Student: The target is a RidA family protein from Alphaproteobacteria: MTLEHPYPRGLLHNAAFSQVVVASGARTIYTAGQVSVDESGATIGVGDLAEQTAQAMRNIGLALAAAGASYSDIVKITTYVVNYEPEHRAIVGKARAPFFAKKIPPASTLIGVTALAMPEWLVEIEAVAVID
The starting antibody Fv is: VH: QVQLVQSGAEVKKPGASVKVSCKASGYIPKISIIHWVRQAPGQGLEWMGEIYLEFNVKNYNEKFNTRVTMTRDTSTSTVYMELSSLRSEDTAVYYCVLFDLSRRHHGFEYWGQGTTVTVSS VL: DIQLTQSPSFLSASVGDRVTITCSASTSDYTVEWYQQKPGKAPKLLIYTASKLESGVPSRFSGSGSGTEFTLTISSLQPEDFATYYCHQGNDFLETFGQGTKLEIK

The predicted pose of the binder on its target:
């Protein structure tokens, strides 16, 4: 498996994410969107965007582990935030950053939505990973 | 409200190390970050790095990466910043800052009182 | 990665003046915060999310701007506003302060 992070000319450079990831590997892994639920289905961190972001990231890790992958294999992450406001950027970014702390961050999309499938869910995260 | 209390002033010789403590009291959110910011006499604010309390993950400013170590003791709600190989230009006031992610805004709200470290022969 | 440039570095003004301080950022991933620092004290948060006033901060303080250009305005300078002001921005891994603007009373 090979992983490249080209620096595209004419785009803003930002250490928080990669503008482009080029991945070559035998298997591509897609996770379902993960929300802040535990294995019983109970929501963790009701009303707390940071706690829900961290729990959704933990759930991403569980999904990847089932396929023999880890956070370092993620090439693309997409984050959906209910009723996004600019101050949410730092909260979501800081809460998910520990999961990528020692690696070049994946390509990233962060967008606002009106609602998720249940009203208590504030954030949903999905990931694409590549392994051999 | 969160309160941050730092250890007392230190006088050190060049080449020594200093370890500054920062004890948090009051409500401490689960997803919290302690930052360290220093200020040399007459100078601006300089971010040194951060430690995530729950995850024990550290990110250091590259300027200090080889000389700074941040640690935590969750049983006492205390974090430590150790700066080694001290030089005279490390003379500064060192602040710890708690960034509370549960408050839903990006701002350094809770500052310790500061610890003066003087490096002189 | 993140660079913040404040202007001016030093400002002398009279009580009652309107004062404007600017901050140019190299990135807009996070919003800009403004802090006031008096001698011998820790910085105090004034403005978050570029324009929102922190609780307990007088309404003569205001912030504006977006993208990479931000301003702090004091609409009618008071004697207690004599201080140094810093802008601040970060991303997921880094935090940066502007060099500061020292505001002295003329």
């Amino acid at each position: 498996m090979t992983l490249e992070h080209p620096y595209p000319r004419g785009l803003l450079h930002n250490a928080a994410f990669s503008q482009v990831v080029v991945a070559s590997g035998a298997r591509t892994i897609y996770t379902a969107g993960q929300v802040s639920v535990d294995e019983s289905g109970a929501t963790i961190g009701v009303g707390d965007l940071a706690e829900q972001t961290a729990q959704a990231m933990r759930n991403i890790g569980l999904a990847l582990a089932a396929a023999g992958a880890s956070y370092s294999d993620i090439v693309k992450i997409t984050t959906y935030v209910v009723n996004y406001e600019p101050e949410h950027r730092a909260i979501v970014g800081k809460a998910r950053a520990p999961f990528f702390a020692k690696k070049i961050p994946p390509a990233s999309t962060l967008i606002g939505v009106t609602a998720l499938a249940m009203p208590e869910w504030l954030v949903e995260i999905e990931a694409v990973a590549v392994i051999d | 409200q969160v309160q941050l209390v730092q250890s007392g002033a230190e006088v050190k010789k060049p080449g020594a190390s200093v370890k500054v403590s920062c004890k948090a009291s009051g409500y401490i959110p689960k997803i919290s970050i302690i930052h360290w910011v220093r200020q040399a006499p007459g100078q601006g604010l300089e971010w040194m790095g951060e430690i995530y309390l729950e995850f024990n993950v550290k990110n250091y400013n590259e300027k200090f990466n080889t000389r700074v170590t941040m640690t935590r003791d969750t049983s006492t709600s205390t974090v430590y910043m150790e700066l080694s190989s001290l030089r005279s230009e490390d003379t500064a006031v060192y602040y710890c800052v708690l960034f509370d992610l549960s408050r839903r805004h990006h701002g350094f709200e809770y500052w310790g009182q500061g610890t003066t470290v003087t490096v002189s022969s | 990665d993140i660079q913040l440039t404040q202007s001016p570095s030093f400002l002398s003004a009279s009580v009652g003046d309107r004062v404007t301080i600017t901050c140019s950022a190299s990135t807009s991933d996070y919003t800009v915060e403004w802090y006031q620092q008096k001698p011998g004290k820790a910085p105090k948060l004034l403005i978050y999310t570029a324009s929102k006033l922190e609780s307990g901060v007088p309404s003569r303080f205001s912030g504006s701007g977006s993208g990479t250009e931000f301003t702090l305005t004091i609409s009618s300078l008071q004697p207690e506003d004599f201080a140094t002001y810093y802008c601040h921005q970060g991303n997921d891994f880094l935090e940066t302060f502007g060099q500061g603007t020292k505001l002295e009373i003329k």
Where do they meet?

Tutor: Mainly along the target's helical stretch from P86 to F100, with A50 and the N14 loop alongside. H: and L: mark the antibody's heavy and light chains, each numbered sequentially; unprefixed residues are the target's. All structures and binding effects here, however plausible, are predictions rather than measurements.

Student: Is H:F99L likely to hurt the interaction?

Tutor: No, predicted binding stays about the same. This CDR-H3 phenylalanine only grazes K94, so little is lost when leucine makes no lasting contact. The parent, our best design so far, stays.

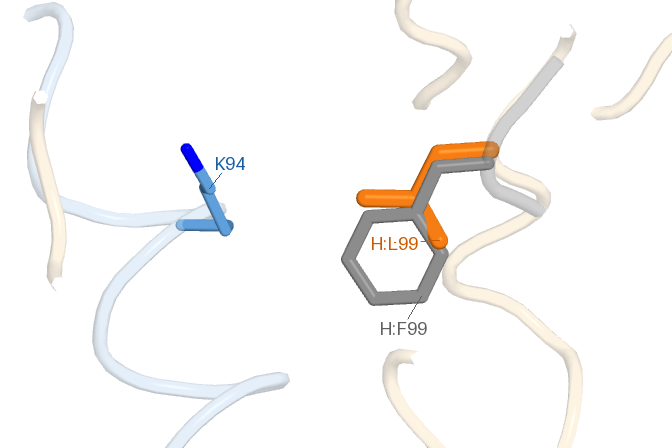
H:F99L beside K94, with the old side chain gray, the new one orange and target residues blue. Only one of the repeated predictions is pictured each time, with dashes for its possible hydrogen bonds; a bond that most other predictions lack is treated as absent in the text.

Student: Would H:I31S + L:D29E + L:T31S + L:D92S weaken the grip?

Tutor: Yes, predicted binding is far worse, so we drop it. In the parent, H:I31 rests against A50, L:D29 hydrogen-bonds to N14 and L:D92 forms a salt bridge with R89. Serine offers neither bulk nor charge, but the mutant's placement is too uncertain to assign blame.

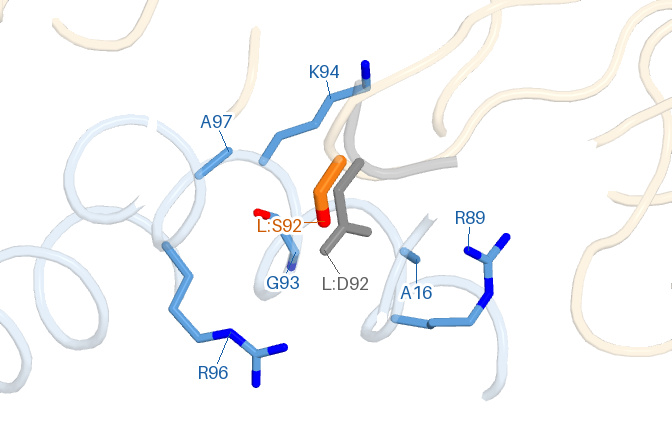
L:D92S with A16, R89, G93 and K94.

Student: Should H:R103N + H:R104Y + H:F108K + L:F93Y go into affinity maturation?

Tutor: Yes, it is predicted to boost binding and becomes the parent. H:R104 in CDR-H3 offers just a hydrogen bond to H88; tyrosine nestles against L49, H88 and L122 and bonds to the V82 backbone and H88. L:Y93 keeps only A97 of its former partners, while H:N103 and H:K108 contact little or nothing. The added hydrophobic packing may help, but no replacement is isolated.

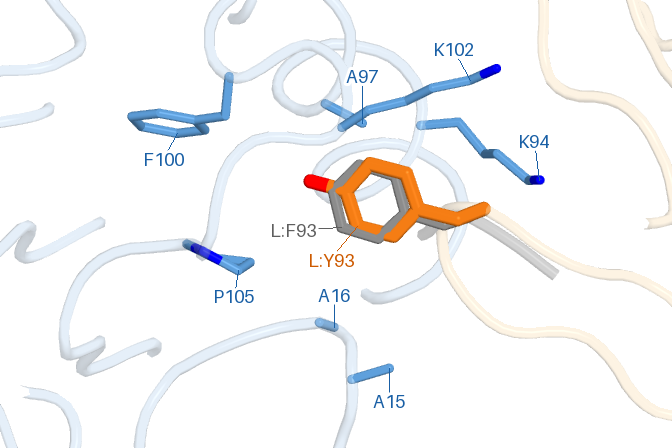
L:F93Y with A15, A16, A97 and P105.

Student: Is H:E50D + H:L101I + L:D29T likely to hurt?

Tutor: Yes, badly in the prediction, so the parent stays. The shorter H:D50 loses the salt bridge to K94, and L:T29 gives up L12, N14 and R89. H:I101 preserves leucine's contacts, which casts suspicion on the other two.

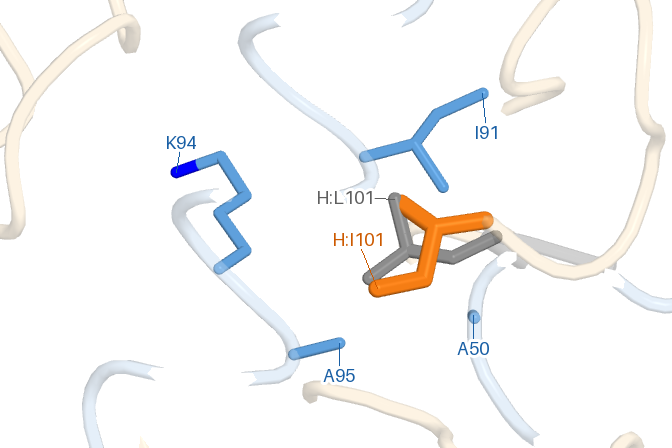
H:L101I among A50, I91, K94 and A95.

Student: Would H:G107P loosen the hold?

Tutor: No, modelled binding improves, and we carry it forward. Glycine scarcely reaches I91, whereas proline's nonpolar ring sits against it. Proline may also stiffen CDR-H3 in a useful shape.

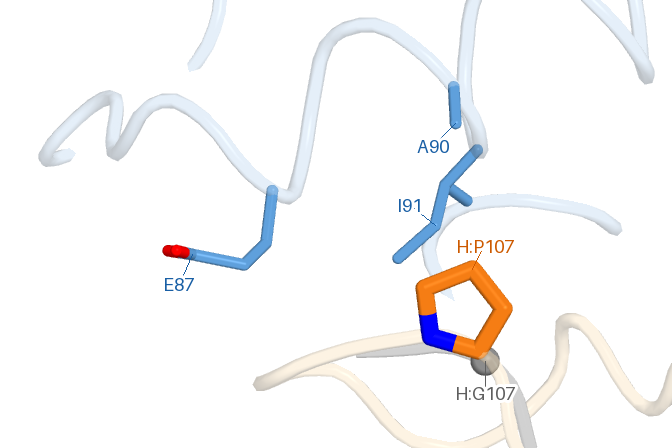
H:G107P near E87, A90 and I91.

Student: Should H:S102D + H:P107N + L:S28T + L:Y48F advance?

Tutor: No, it is predicted to undermine binding severely. The antibody docks differently: position H:107 leaves I91 for P98 and A101, and framework position L:48 loses E87. H:D102 finds a salt bridge with R58, which apparently cannot compensate.

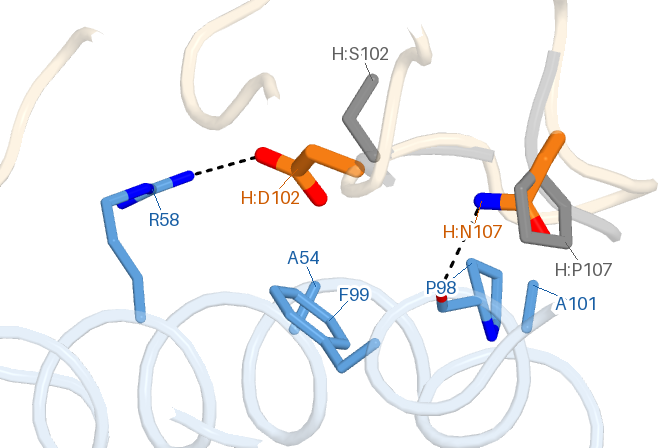
H:P107N and H:S102D near R58, P98, F99 and A101, with the old binder laid onto the new pose.

Student: Is L:G90S likely to do harm?

Tutor: No, predicted binding hardly moves, and the parent stays. The CDR-L3 serine adds a hydrogen bond to K94 where glycine has none, but H:E50 and L:N91 lose their links to that lysine. It looks like an even trade.

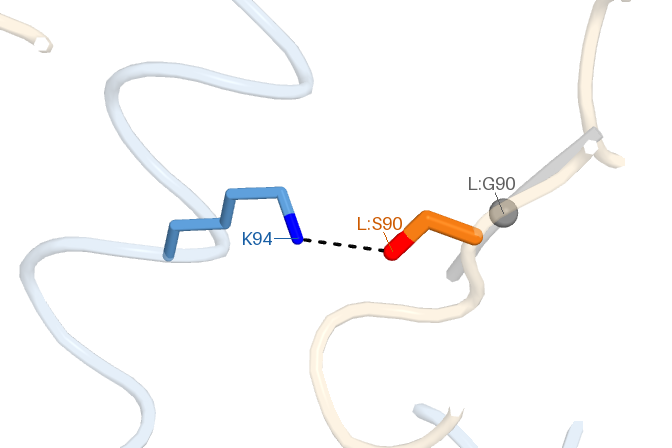
L:G90S beside K94.

Student: Would L:D29N + L:Y30L + L:D92A + L:Y93E weaken the grip?

Tutor: Yes, computed binding is worse, so we discard it. Both CDR-L1 hydrogen bonds to N14 vanish, as do the L:D92 salt bridge with R89 and the L:Y93 contact with A97. Leucine and alanine cannot supply those polar interactions, though the losses may share the blame.

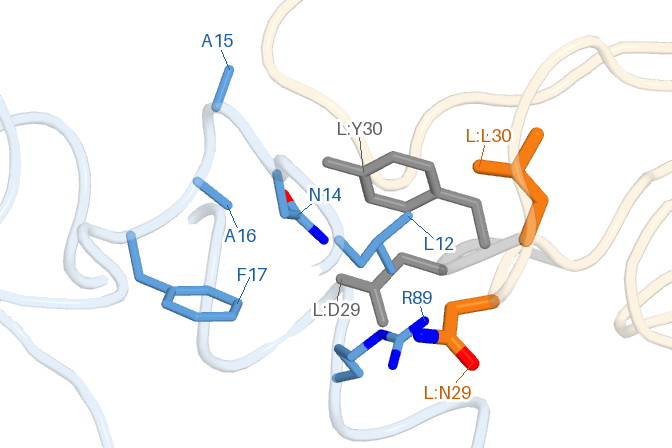
L:D29N and L:Y30L near L12, N14 and R89.

Student: Should H:Y52A go into the next round?

Tutor: No, predicted binding falls sharply. This CDR-H2 tyrosine lies against K94 and P98 and hydrogen-bonds to the K94 backbone. Alanine does neither, suggesting that the ring, its hydroxyl or both anchor the interface.

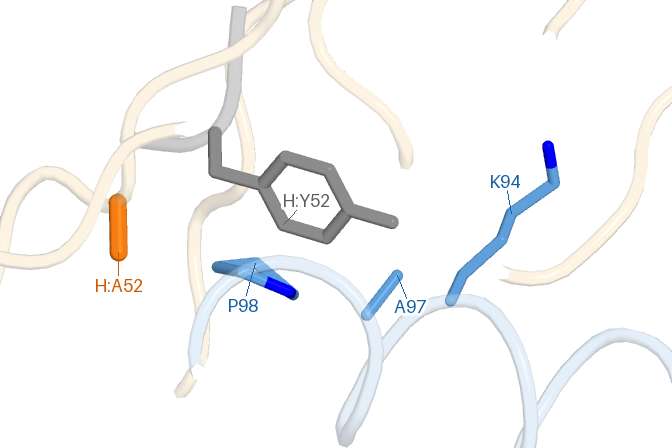
H:Y52A beside K94, A97 and P98.

Student: Is L:D92E likely to hurt?

Tutor: No, the prediction is about level, so we keep aspartate. The longer glutamate touches G93 and A97 but drops the R89 salt bridge, and H:E50 loses its bridge to K94. Neither seems indispensable.

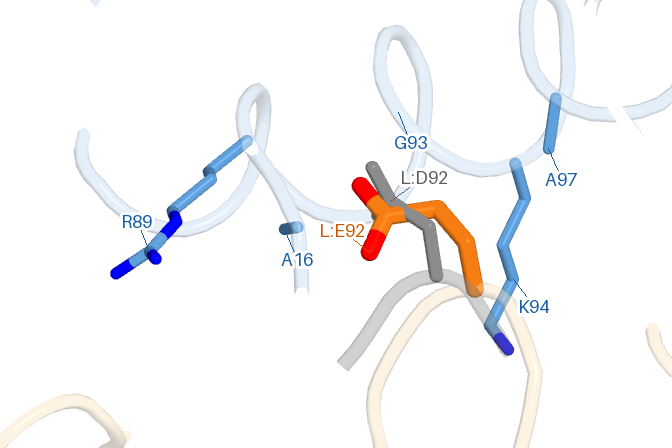
L:D92E with R89, G93, K94 and A97.

Student: Would H:I33W + H:S102Y + L:D92W loosen the hold?

Tutor: Yes, greatly in the model, so it is rejected. Large rings replace H:I33 against K94, H:S102 near G47 and D48, and L:D92 against G93. Crowding is plausible, but no reliable docking arrangement emerges to confirm it.

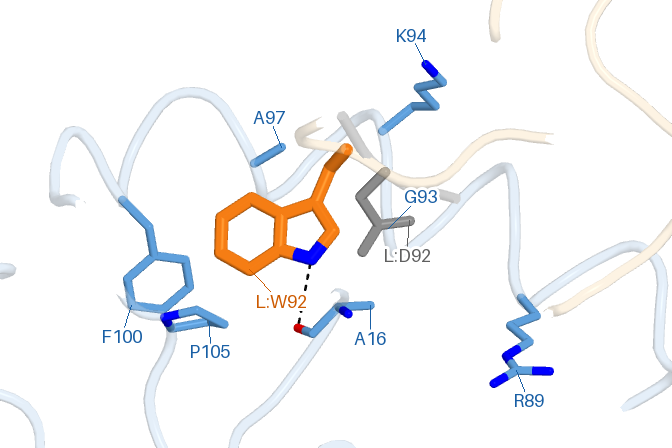
L:D92W with R89, G93, K94 and A97.

Student: Should L:L94T advance?

Tutor: It is optional, as predicted binding seems unaffected. Neither residue keeps contact with the target at this CDR-L3 position. We leave it out.

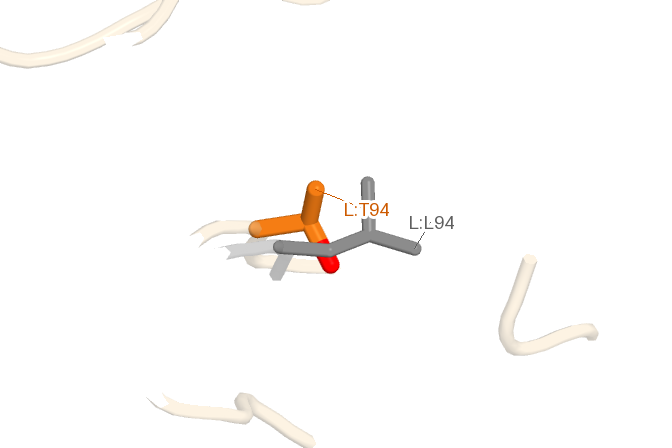
L:L94T, with no target residue close enough to draw.

Student: Is H:I31L likely to do harm?

Tutor: No, modelled binding is similar, and isoleucine stays. In CDR-H1, leucine still covers A50, E51 and A54, missing only A95. Either aliphatic shape seems to suit this alanine-rich patch.

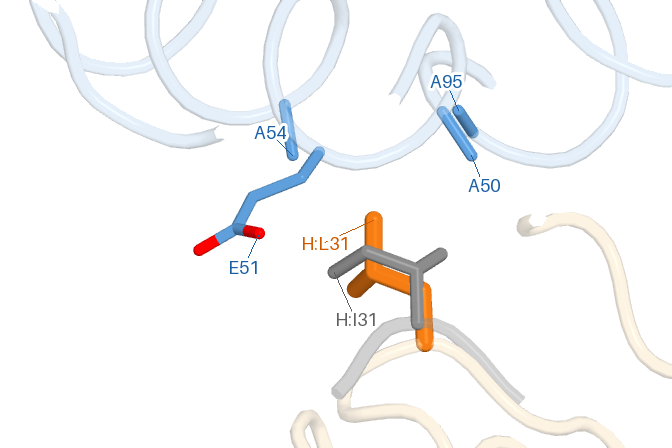
H:I31L against A50, E51, A54 and A95.

Student: Would L:Y30H weaken the grip?

Tutor: No, predicted binding holds steady, and the parent stays. Tyrosine hydrogen-bonds to N14 while histidine merely brushes it, so that bond alone appears expendable.

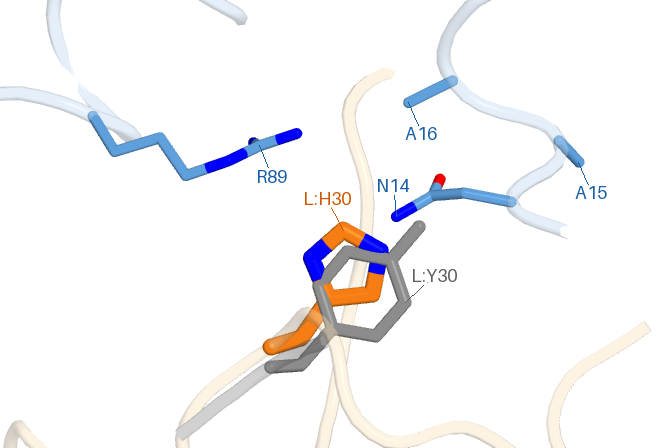
L:Y30H near N14, A15, A16 and R89.

Student: Should H:F99L + H:H106K + L:G90S go into the next round?

Tutor: Yes, predicted binding improves, making it the parent. H:L99 now presses on K94 and L:S90 hydrogen-bonds to it, while H:E50 and L:N91 let go. H:K106 lies against E87, as histidine does, and its positive charge may suit that acid, although no salt bridge appears. The other two replacements look neutral singly on earlier parents, so the gain could come from lysine or from the combination.

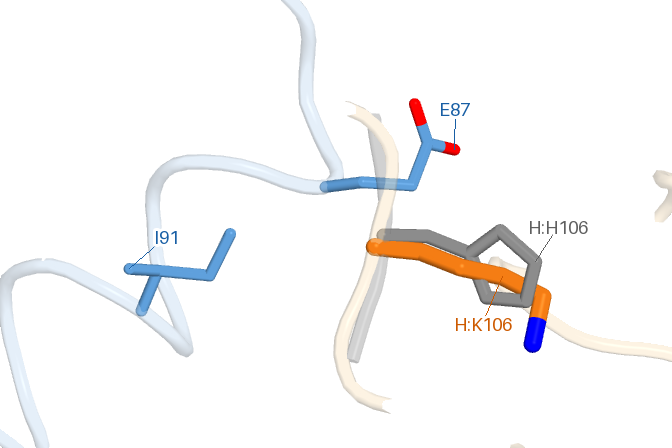
H:H106K near E87 and I91.

Student: Is H:Y104L likely to hurt?

Tutor: No, the prediction barely changes, and tyrosine stays. Leucine loses L122 and the V82 hydrogen bond, yet keeps L49, H88 and the bond from its own backbone to H88. Hydrophobic bulk seems sufficient here.

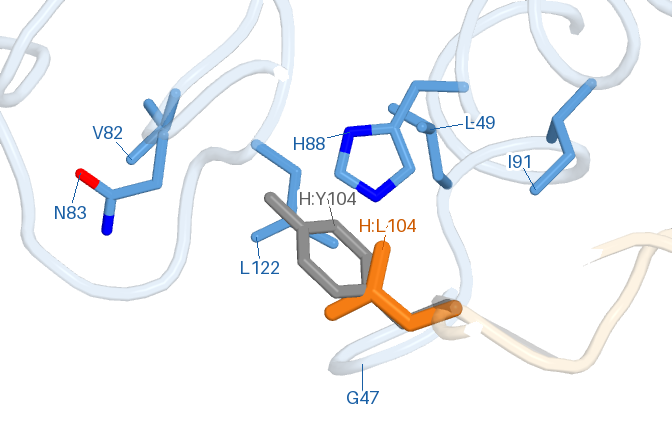
H:Y104L among L49, V82, H88 and L122.

Student: Would H:I31A + H:N59Y + H:L101W + H:N103F loosen the hold?

Tutor: Yes, computed binding is much worse, so we drop it. H:A31 abandons the A50 patch, H:W101 shifts from A50 toward A90 and I91, and H:Y104 loses its hydrogen bonds. H:Y59 gains bonds to the A97 and A101 backbone, apparently too little to make up for that.

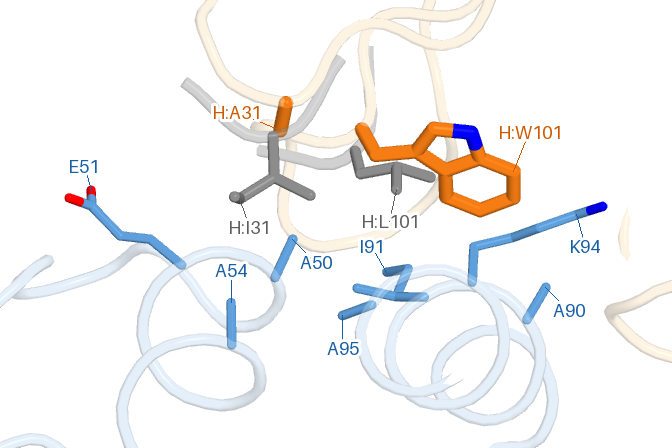
H:L101W and H:I31A near A50, A54, I91 and K94.

Student: Which design comes out best?

Tutor: The one carrying H:F99L + H:R103N + H:R104Y + H:H106K + H:G107P + H:F108K + L:G90S + L:F93Y. It is predicted to bind far better than the start, with a confidently modelled interface. Its sequence is: VH: QVQLVQSGAEVKKPGASVKVSCKASGYIPKISIIHWVRQAPGQGLEWMGEIYLEFNVKNYNEKFNTRVTMTRDTSTSTVYMELSSLRSEDTAVYYCVLLDLSNYHKPKEYWGQGTTVTVSS VL: DIQLTQSPSFLSASVGDRVTITCSASTSDYTVEWYQQKPGKAPKLLIYTASKLESGVPSRFSGSGSGTEFTLTISSLQPEDFATYYCHQSNDYLETFGQGTKLEIK

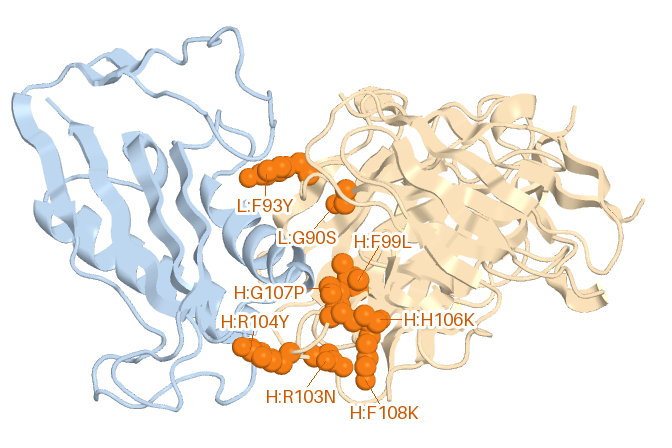
The final complex, with the target pale blue, the binder pale orange and side chains differing from the start as orange spheres.

Student: What does this target want from a binder?

Tutor: The predictions favor enclosing K94, with tyrosine at H:52, aliphatic side chains at H:33, H:99 and H:101, and polar partners such as L:S90 and L:E95. They also favor proline at H:107 against I91, isoleucine or leucine at H:31, and tyrosine or leucine at H:104. The best design places H:K106 and L:K52 beside E87, L:D29 at N14 and an acid at L:92, though their separate contributions are unproven.

The predictions argue against shrinking H:Y52, stripping several light-chain polar contacts together, or adding several bulky rings at once. An extra hydrogen bond or salt bridge seems to offer little when it costs existing contacts.